Side-chain edits in a nanobody against a Pseudomonas antitoxin

The target is an antitoxin Xre/MbcA/ParS toxin-binding domain-containing protein from Pseudomonas, and the sequence used here may be just one domain of it. The binder is a nanobody with three binding loops, CDR1, CDR2 and CDR3.

Target sequence: MHLCVEFRENKIDKQVLEAATSLFGGDKQKALNWLNSPARALGGVKPVDASTNDVLLLINRLEYGVLQ

Starting nanobody: QVQLVETGGGLVQPGGSLRLSCTASGFTSRINAMRWVRQAPGKGLEWLSGIRVYDGTTTYADSVKGRFTISRDNAKNTLYLQMNSLQPDDTAVYFCAATRVTLGPDMYDPVRRDYWGQGTQVTVSS

The predicted pose of the binder on its target:
């Protein structure tokens, strides 16, 4: 269980992991769980399987709302 | 009770400066981001500036970039907006807003919740 989460962490883009950890207030476990779960905003794709830019844009919208 | 309270509004002459404050209280978990939004008479809401609490990243609307500065005192849970070179078209009610992101009922999708203050009036007039 813990090892599986750390293995997935090692395959995650560092920038994405940092942004997702920030999204959940520094809770890395919640971030990892979200990153490895199907996301409705990504059409059912897991954030770990989506492009880095798409995931970072989604995180930005979640935190700031519409910036543009 | 979650509460955001804005202060620092008032009457100022064109070219003048004001500093707005927004104190957040009653939050049981960390705030993800805070921002300033204004509403001029007869107009819609205009987003001005935001700050991400975790790392302090700031963003600005082009209309205020270079004139307004957002900042936050994490220890006091207080957001600031320093407004310089104010002009009559900056006249508006200025709102503080905070965003929390949590997991939704399915435990997979993030859900944002927005919290708004009551606003503070800023009037720029000779």

Residues are numbered sequentially along each chain, not by an antibody scheme. The site on the target includes a helical stretch from E18 to F24, the glycine-rich loop after it, and the helical residues K30 and W34. It also takes in a loop from S37 to A41, and another helical stretch from N60 to Y64 with the tail that follows.

The structures and binding outcomes described here are all predictions, with no affinity measurements behind them. Each candidate is made from, and compared with, the best design so far, called the template.

The first candidate carries Y54T/T57I in CDR2, and computed binding stays about the same. One edit shrinks an aromatic side chain and the other trades a hydroxyl for more hydrocarbon. Neither this candidate nor the starting nanobody can be placed reliably on the target, so there are no contacts to compare. The start remains the template.

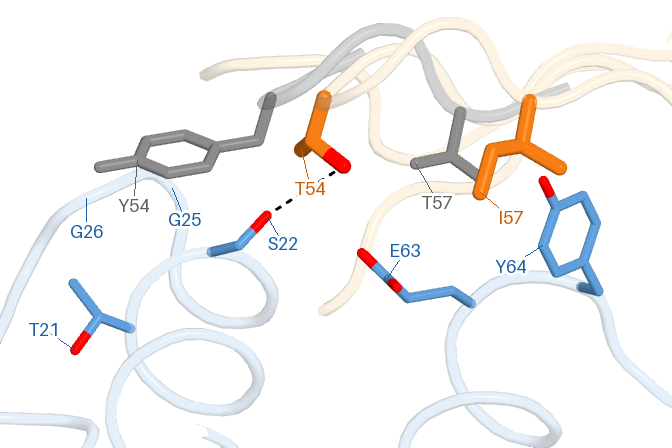
Y54T/T57I near target T21, S22, E63 and Y64, with old side chains in gray, new ones in orange and target residues in blue. The close-ups each come from a single predicted structure, whose polar contacts are dashed; some don't hold up in repeat predictions, and the text doesn't count them.

Y108L, in CDR3, leaves predicted affinity essentially unchanged. Leucine keeps the position hydrophobic without the ring or hydroxyl, but the nanobody still has no settled position on the target. The edit is not kept.

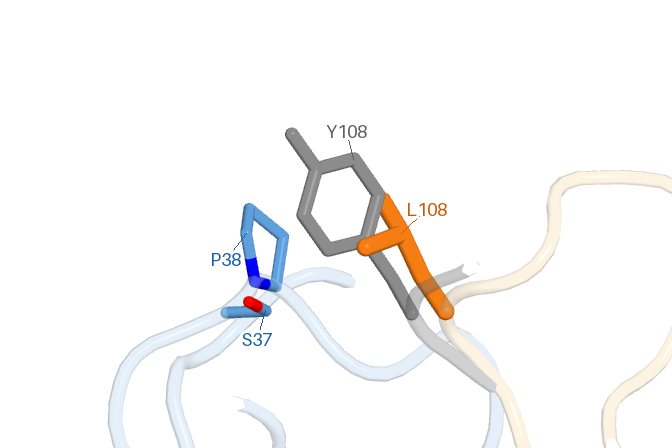
Y108L beside target S37 and P38.

With R30T in CDR1, computed binding again holds level. Replacing the long, positive side chain with a short, neutral one leaves the placement uncertain, and the template stays. A tie between two designs without a defined interface says little about what a residue could do within one.

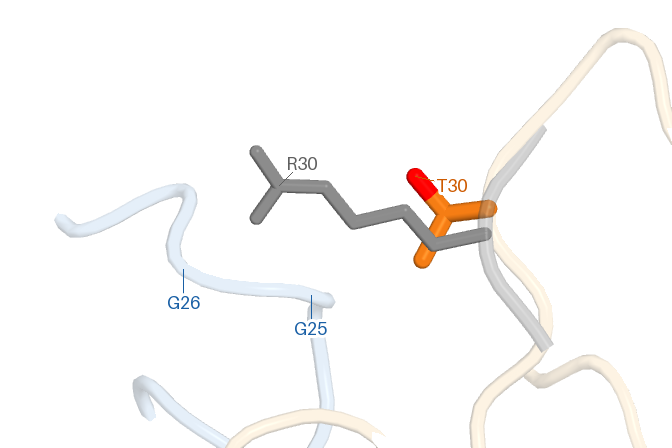
R30T beside target G25 and G26.

N32S/L103P edits CDR1 and CDR3 together, and predicted affinity is far higher. The nanobody now takes up a well-defined position, with its S32 against target L23 and its P103 against target F24 and K30. Serine may fit where asparagine is too large, and proline, which restricts the backbone, may hold CDR3 in a suitable shape. Neither edit is tested alone, so the credit belongs to the pair. This candidate becomes the template.

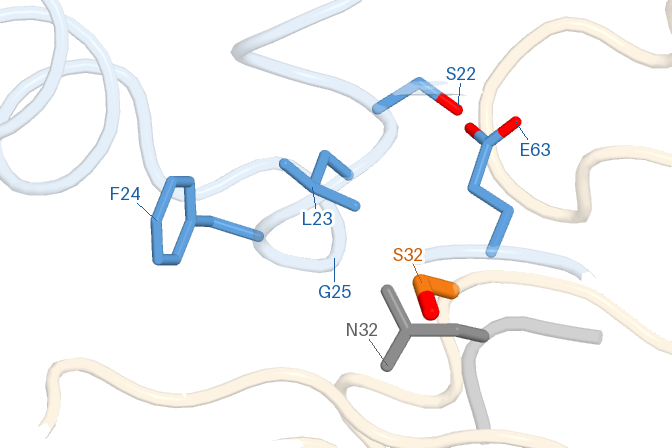
N32S among target S22, L23, F24, G25 and E63.

R112Y in CDR3 sends computed binding sharply down. In the template, the binder's R112 lies against target L62 and hydrogen-bonds to its backbone. With tyrosine, the complex is no longer modelled with confidence. Backbone carbonyls near the end of a helix are good partners for arginine, and a rigid ring probably cannot reach them in the same way. R112 stays.

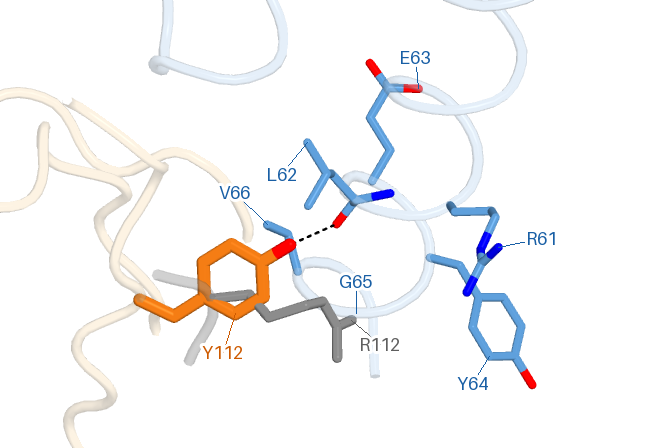
R112Y beside the target stretch from R61 to V66.

Predicted affinity is lower with D109S, also in CDR3. The binder's aspartate rests against target R40, forms a salt bridge with its side chain and hydrogen-bonds to its backbone. Serine, shorter and uncharged, only grazes R40. The loss of that grip likely explains the drop, and the edit is discarded.

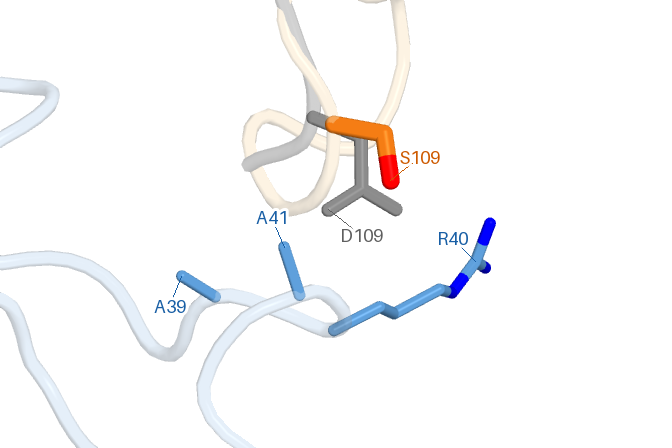
D109S beside target A39, R40 and A41.

The next candidate has D55T in CDR2, and computed binding goes up. The aspartate makes only marginal contact with target S22, whereas threonine sits against target E18. Elsewhere, the binder's R52 gains a hydrogen bond to target N60. A plausible reading is that removing a negative charge near a glutamate lets the loop settle more comfortably. D55T joins the template.

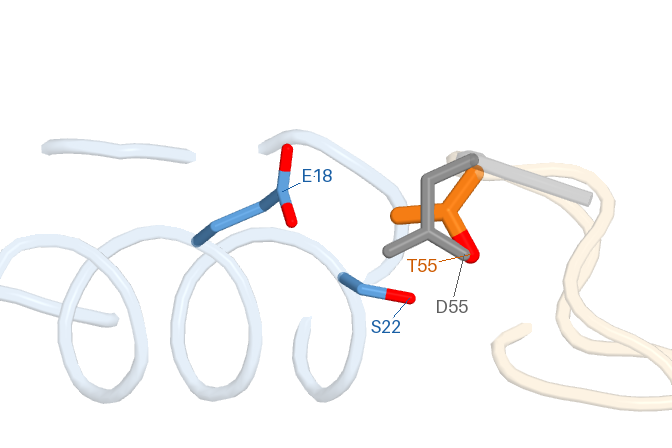
D55T beside target E18 and S22.

S32F in CDR1 makes predicted affinity much lower. The binder's serine nestles against target L23 and hydrogen-bonds to its backbone, while the phenylalanine version has no reliable binding position. The ring cannot make that hydrogen bond and is probably too bulky for the space. The template keeps S32.

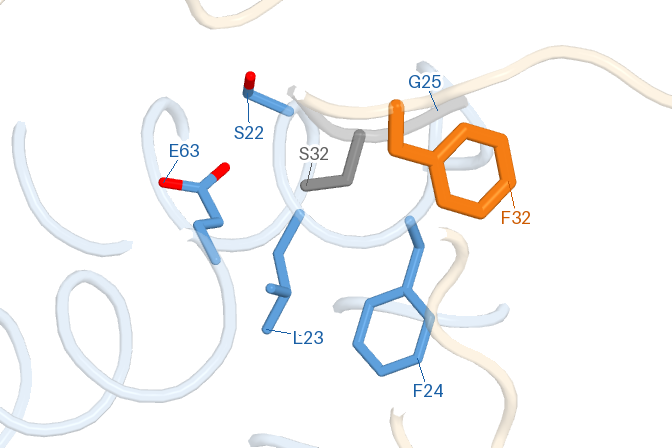
S32F among target S22, L23, F24, G25 and E63.

With R52L/Y54L in CDR2, computed binding goes down steeply. The binder's R52 has a salt bridge to target E63, a hydrogen bond to N60 and packing against E63 and Y64. Leucine retains only the packing against E63. At binder position 54, leucine touches the same target residues as tyrosine: T21, S22 and G26. Binder A33 also loses contact with target Y64, and binder T55 with target E18. Losing the arginine's polar contacts is the likeliest cause, though the paired edit cannot establish that. Neither edit is kept.

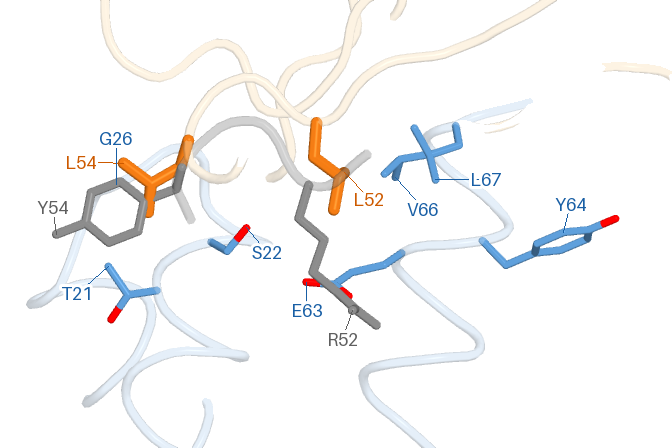
R52L/Y54L with target T21, S22, G26, E63 and Y64.

V101L adds a single carbon in CDR3, and predicted affinity is far lower. The binder's valine fits against the hydrophobic target residues L23 and F24, but with leucine no dependable complex emerges. Both side chains are nonpolar, so shape is the probable issue: valine branches close to the backbone, while leucine carries its bulk farther out. V101 stays.

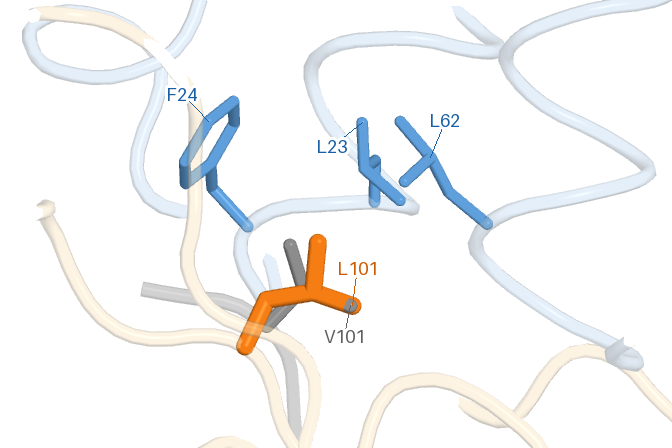
V101L beside target L23, F24 and L62.

T59V in CDR2 makes no appreciable difference to computed binding. Threonine only brushes target Y64, and the similarly shaped valine makes fuller contact with it. An added contact evidently need not improve a design, and the template retains T59.

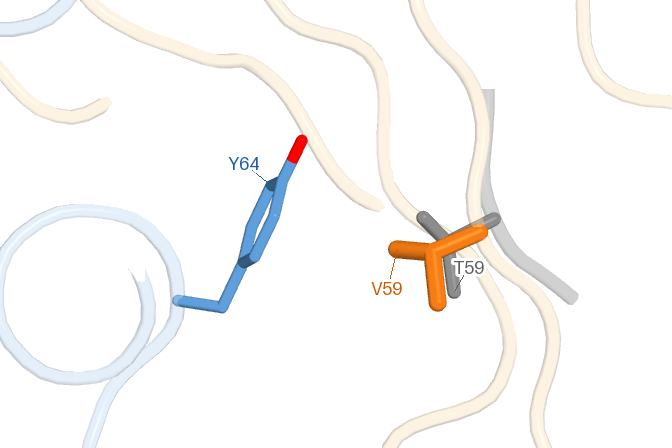
T59V beside target Y64.

For A33V in CDR1, predicted affinity is higher. Both alanine and valine lie against target E63 and Y64. Meanwhile binder S32 loses its packing against target L23, though it keeps the hydrogen bond, and binder T99 loses a hydrogen bond to the backbone of target E63. These contacts do not explain the gain, although valine may simply fill the space better. A33V is carried forward.

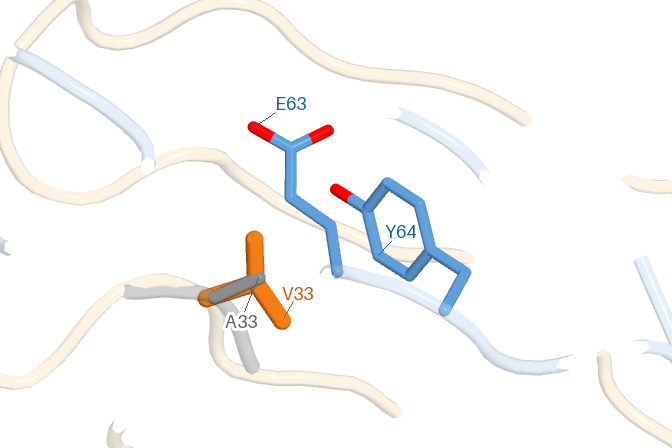
A33V beside target E63 and Y64.

V33F/V101L enlarges a side chain in each of CDR1 and CDR3, and computed binding goes far down. In the template, V33 meets target E63 and Y64, and V101 meets target L23 and F24. The candidate cannot be confidently positioned at all. V101L already has this effect alone in an earlier template, so the result says little about phenylalanine at position 33. Both valines stay.

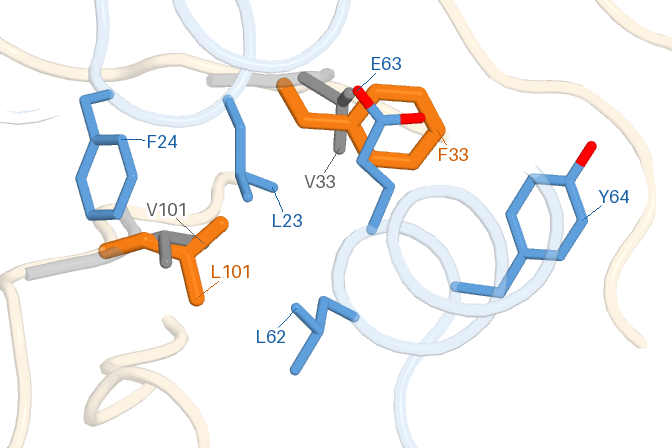
V33F/V101L with target L23, F24, L62, E63 and Y64.

R30K in CDR1 gives about the same predicted affinity. Lysine preserves the arginine's contact with target G25 and D27 but loses its hydrogen bonds to the backbone of G25 and G26. Those bonds appear dispensable, at least while a long, positive side chain lies along this loop. The template is unchanged.

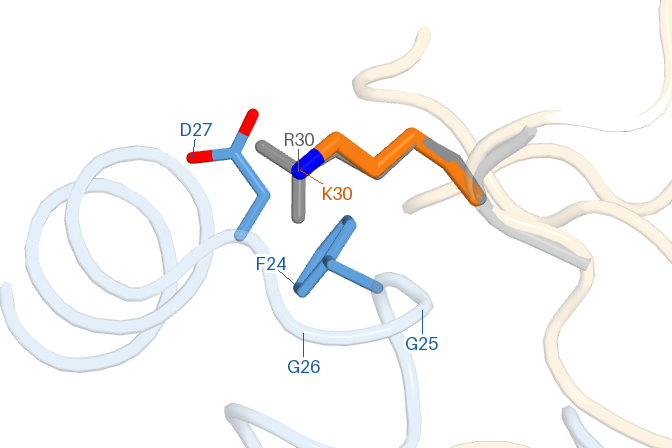
R30K beside target F24, G25, G26 and D27.

Computed binding holds steady with D109E in CDR3. Glutamate keeps the packing and backbone hydrogen bond with target R40 and adds contact with A39, but the salt bridge is gone. Set beside D109S, this suggests that reaching the loop and bonding to its backbone matter more than the salt bridge itself, though the new contact may compensate. D109 stays.

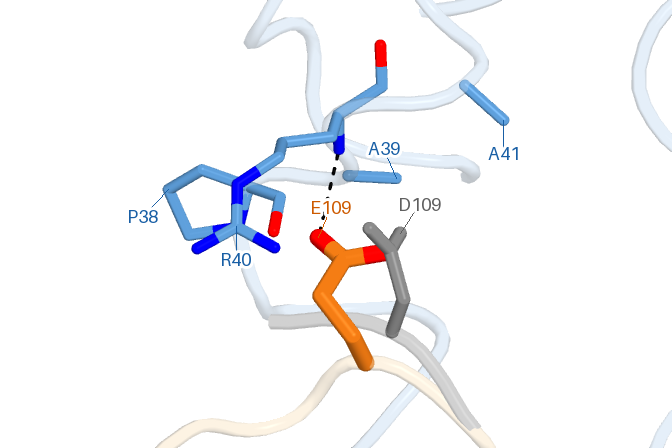
D109E beside target P38, A39, R40 and A41.

With V33M in CDR1, predicted affinity is lower. Methionine still touches target E63 and Y64, and binder T59 gains a hydrogen bond to Y64. However, the backbone of binder I51 loses its hydrogen bond to that tyrosine, and binder R112 loses its packing against target L62. The longer side chain seems to nudge the surrounding interface out of place, and the edit is dropped.

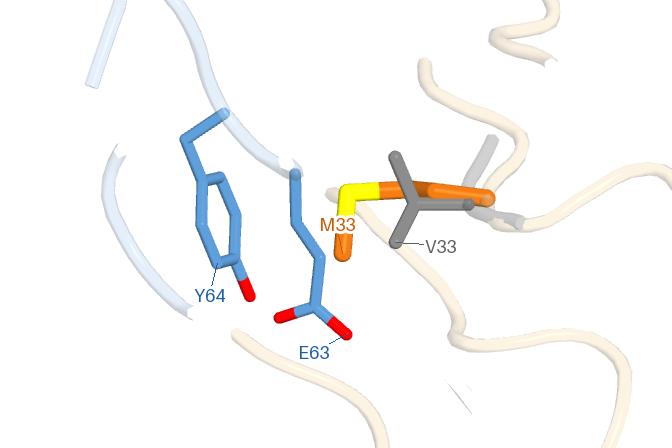
V33M beside target E63 and Y64.

The best design of the series carries N32S/A33V/D55T/L103P. Its predicted affinity is far higher than that of the start, and its interface is modelled with confidence.

Final nanobody: QVQLVETGGGLVQPGGSLRLSCTASGFTSRISVMRWVRQAPGKGLEWLSGIRVYTGTTTYADSVKGRFTISRDNAKNTLYLQMNSLQPDDTAVYFCAATRVTPGPDMYDPVRRDYWGQGTQVTVSS

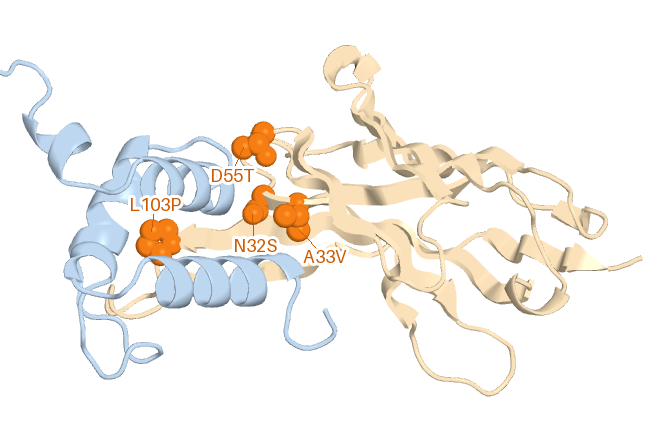
The whole final complex, with the target in pale blue, the binder in pale orange and the side chains that differ from the start as orange spheres.

The predictions favor a binder that covers the target's hydrophobic patch with compact side chains. In CDR3, V101 meets target L23 and F24, P103 meets F24 and K30, and the untested P110 meets F24, W34 and L62. In CDR1, they favor a small hydrogen-bonding residue at position 32, although the benefit of introducing S32 cannot be separated from that of P103. At position 33, facing target E63 and Y64, valine does better than either the smaller alanine or the longer methionine.

Around that core, the predictions favor well-placed polar groups: arginine at binder position 112 for the backbone of target L62 and E63, and aspartate or glutamate at 109 for target R40. In CDR2, they favor keeping R52 and Y54 as a pair, with the arginine facing target N60 and E63, and a neutral threonine at 55 near target E18. Binder position 30 accepts arginine or lysine, and 59 accepts threonine or valine. The things to avoid, by computed binding, are extra bulk at 32 or 101, a long side chain at 33, aspartate at 55, a short neutral residue at 109, tyrosine at 112, and leucines at 52 and 54 together.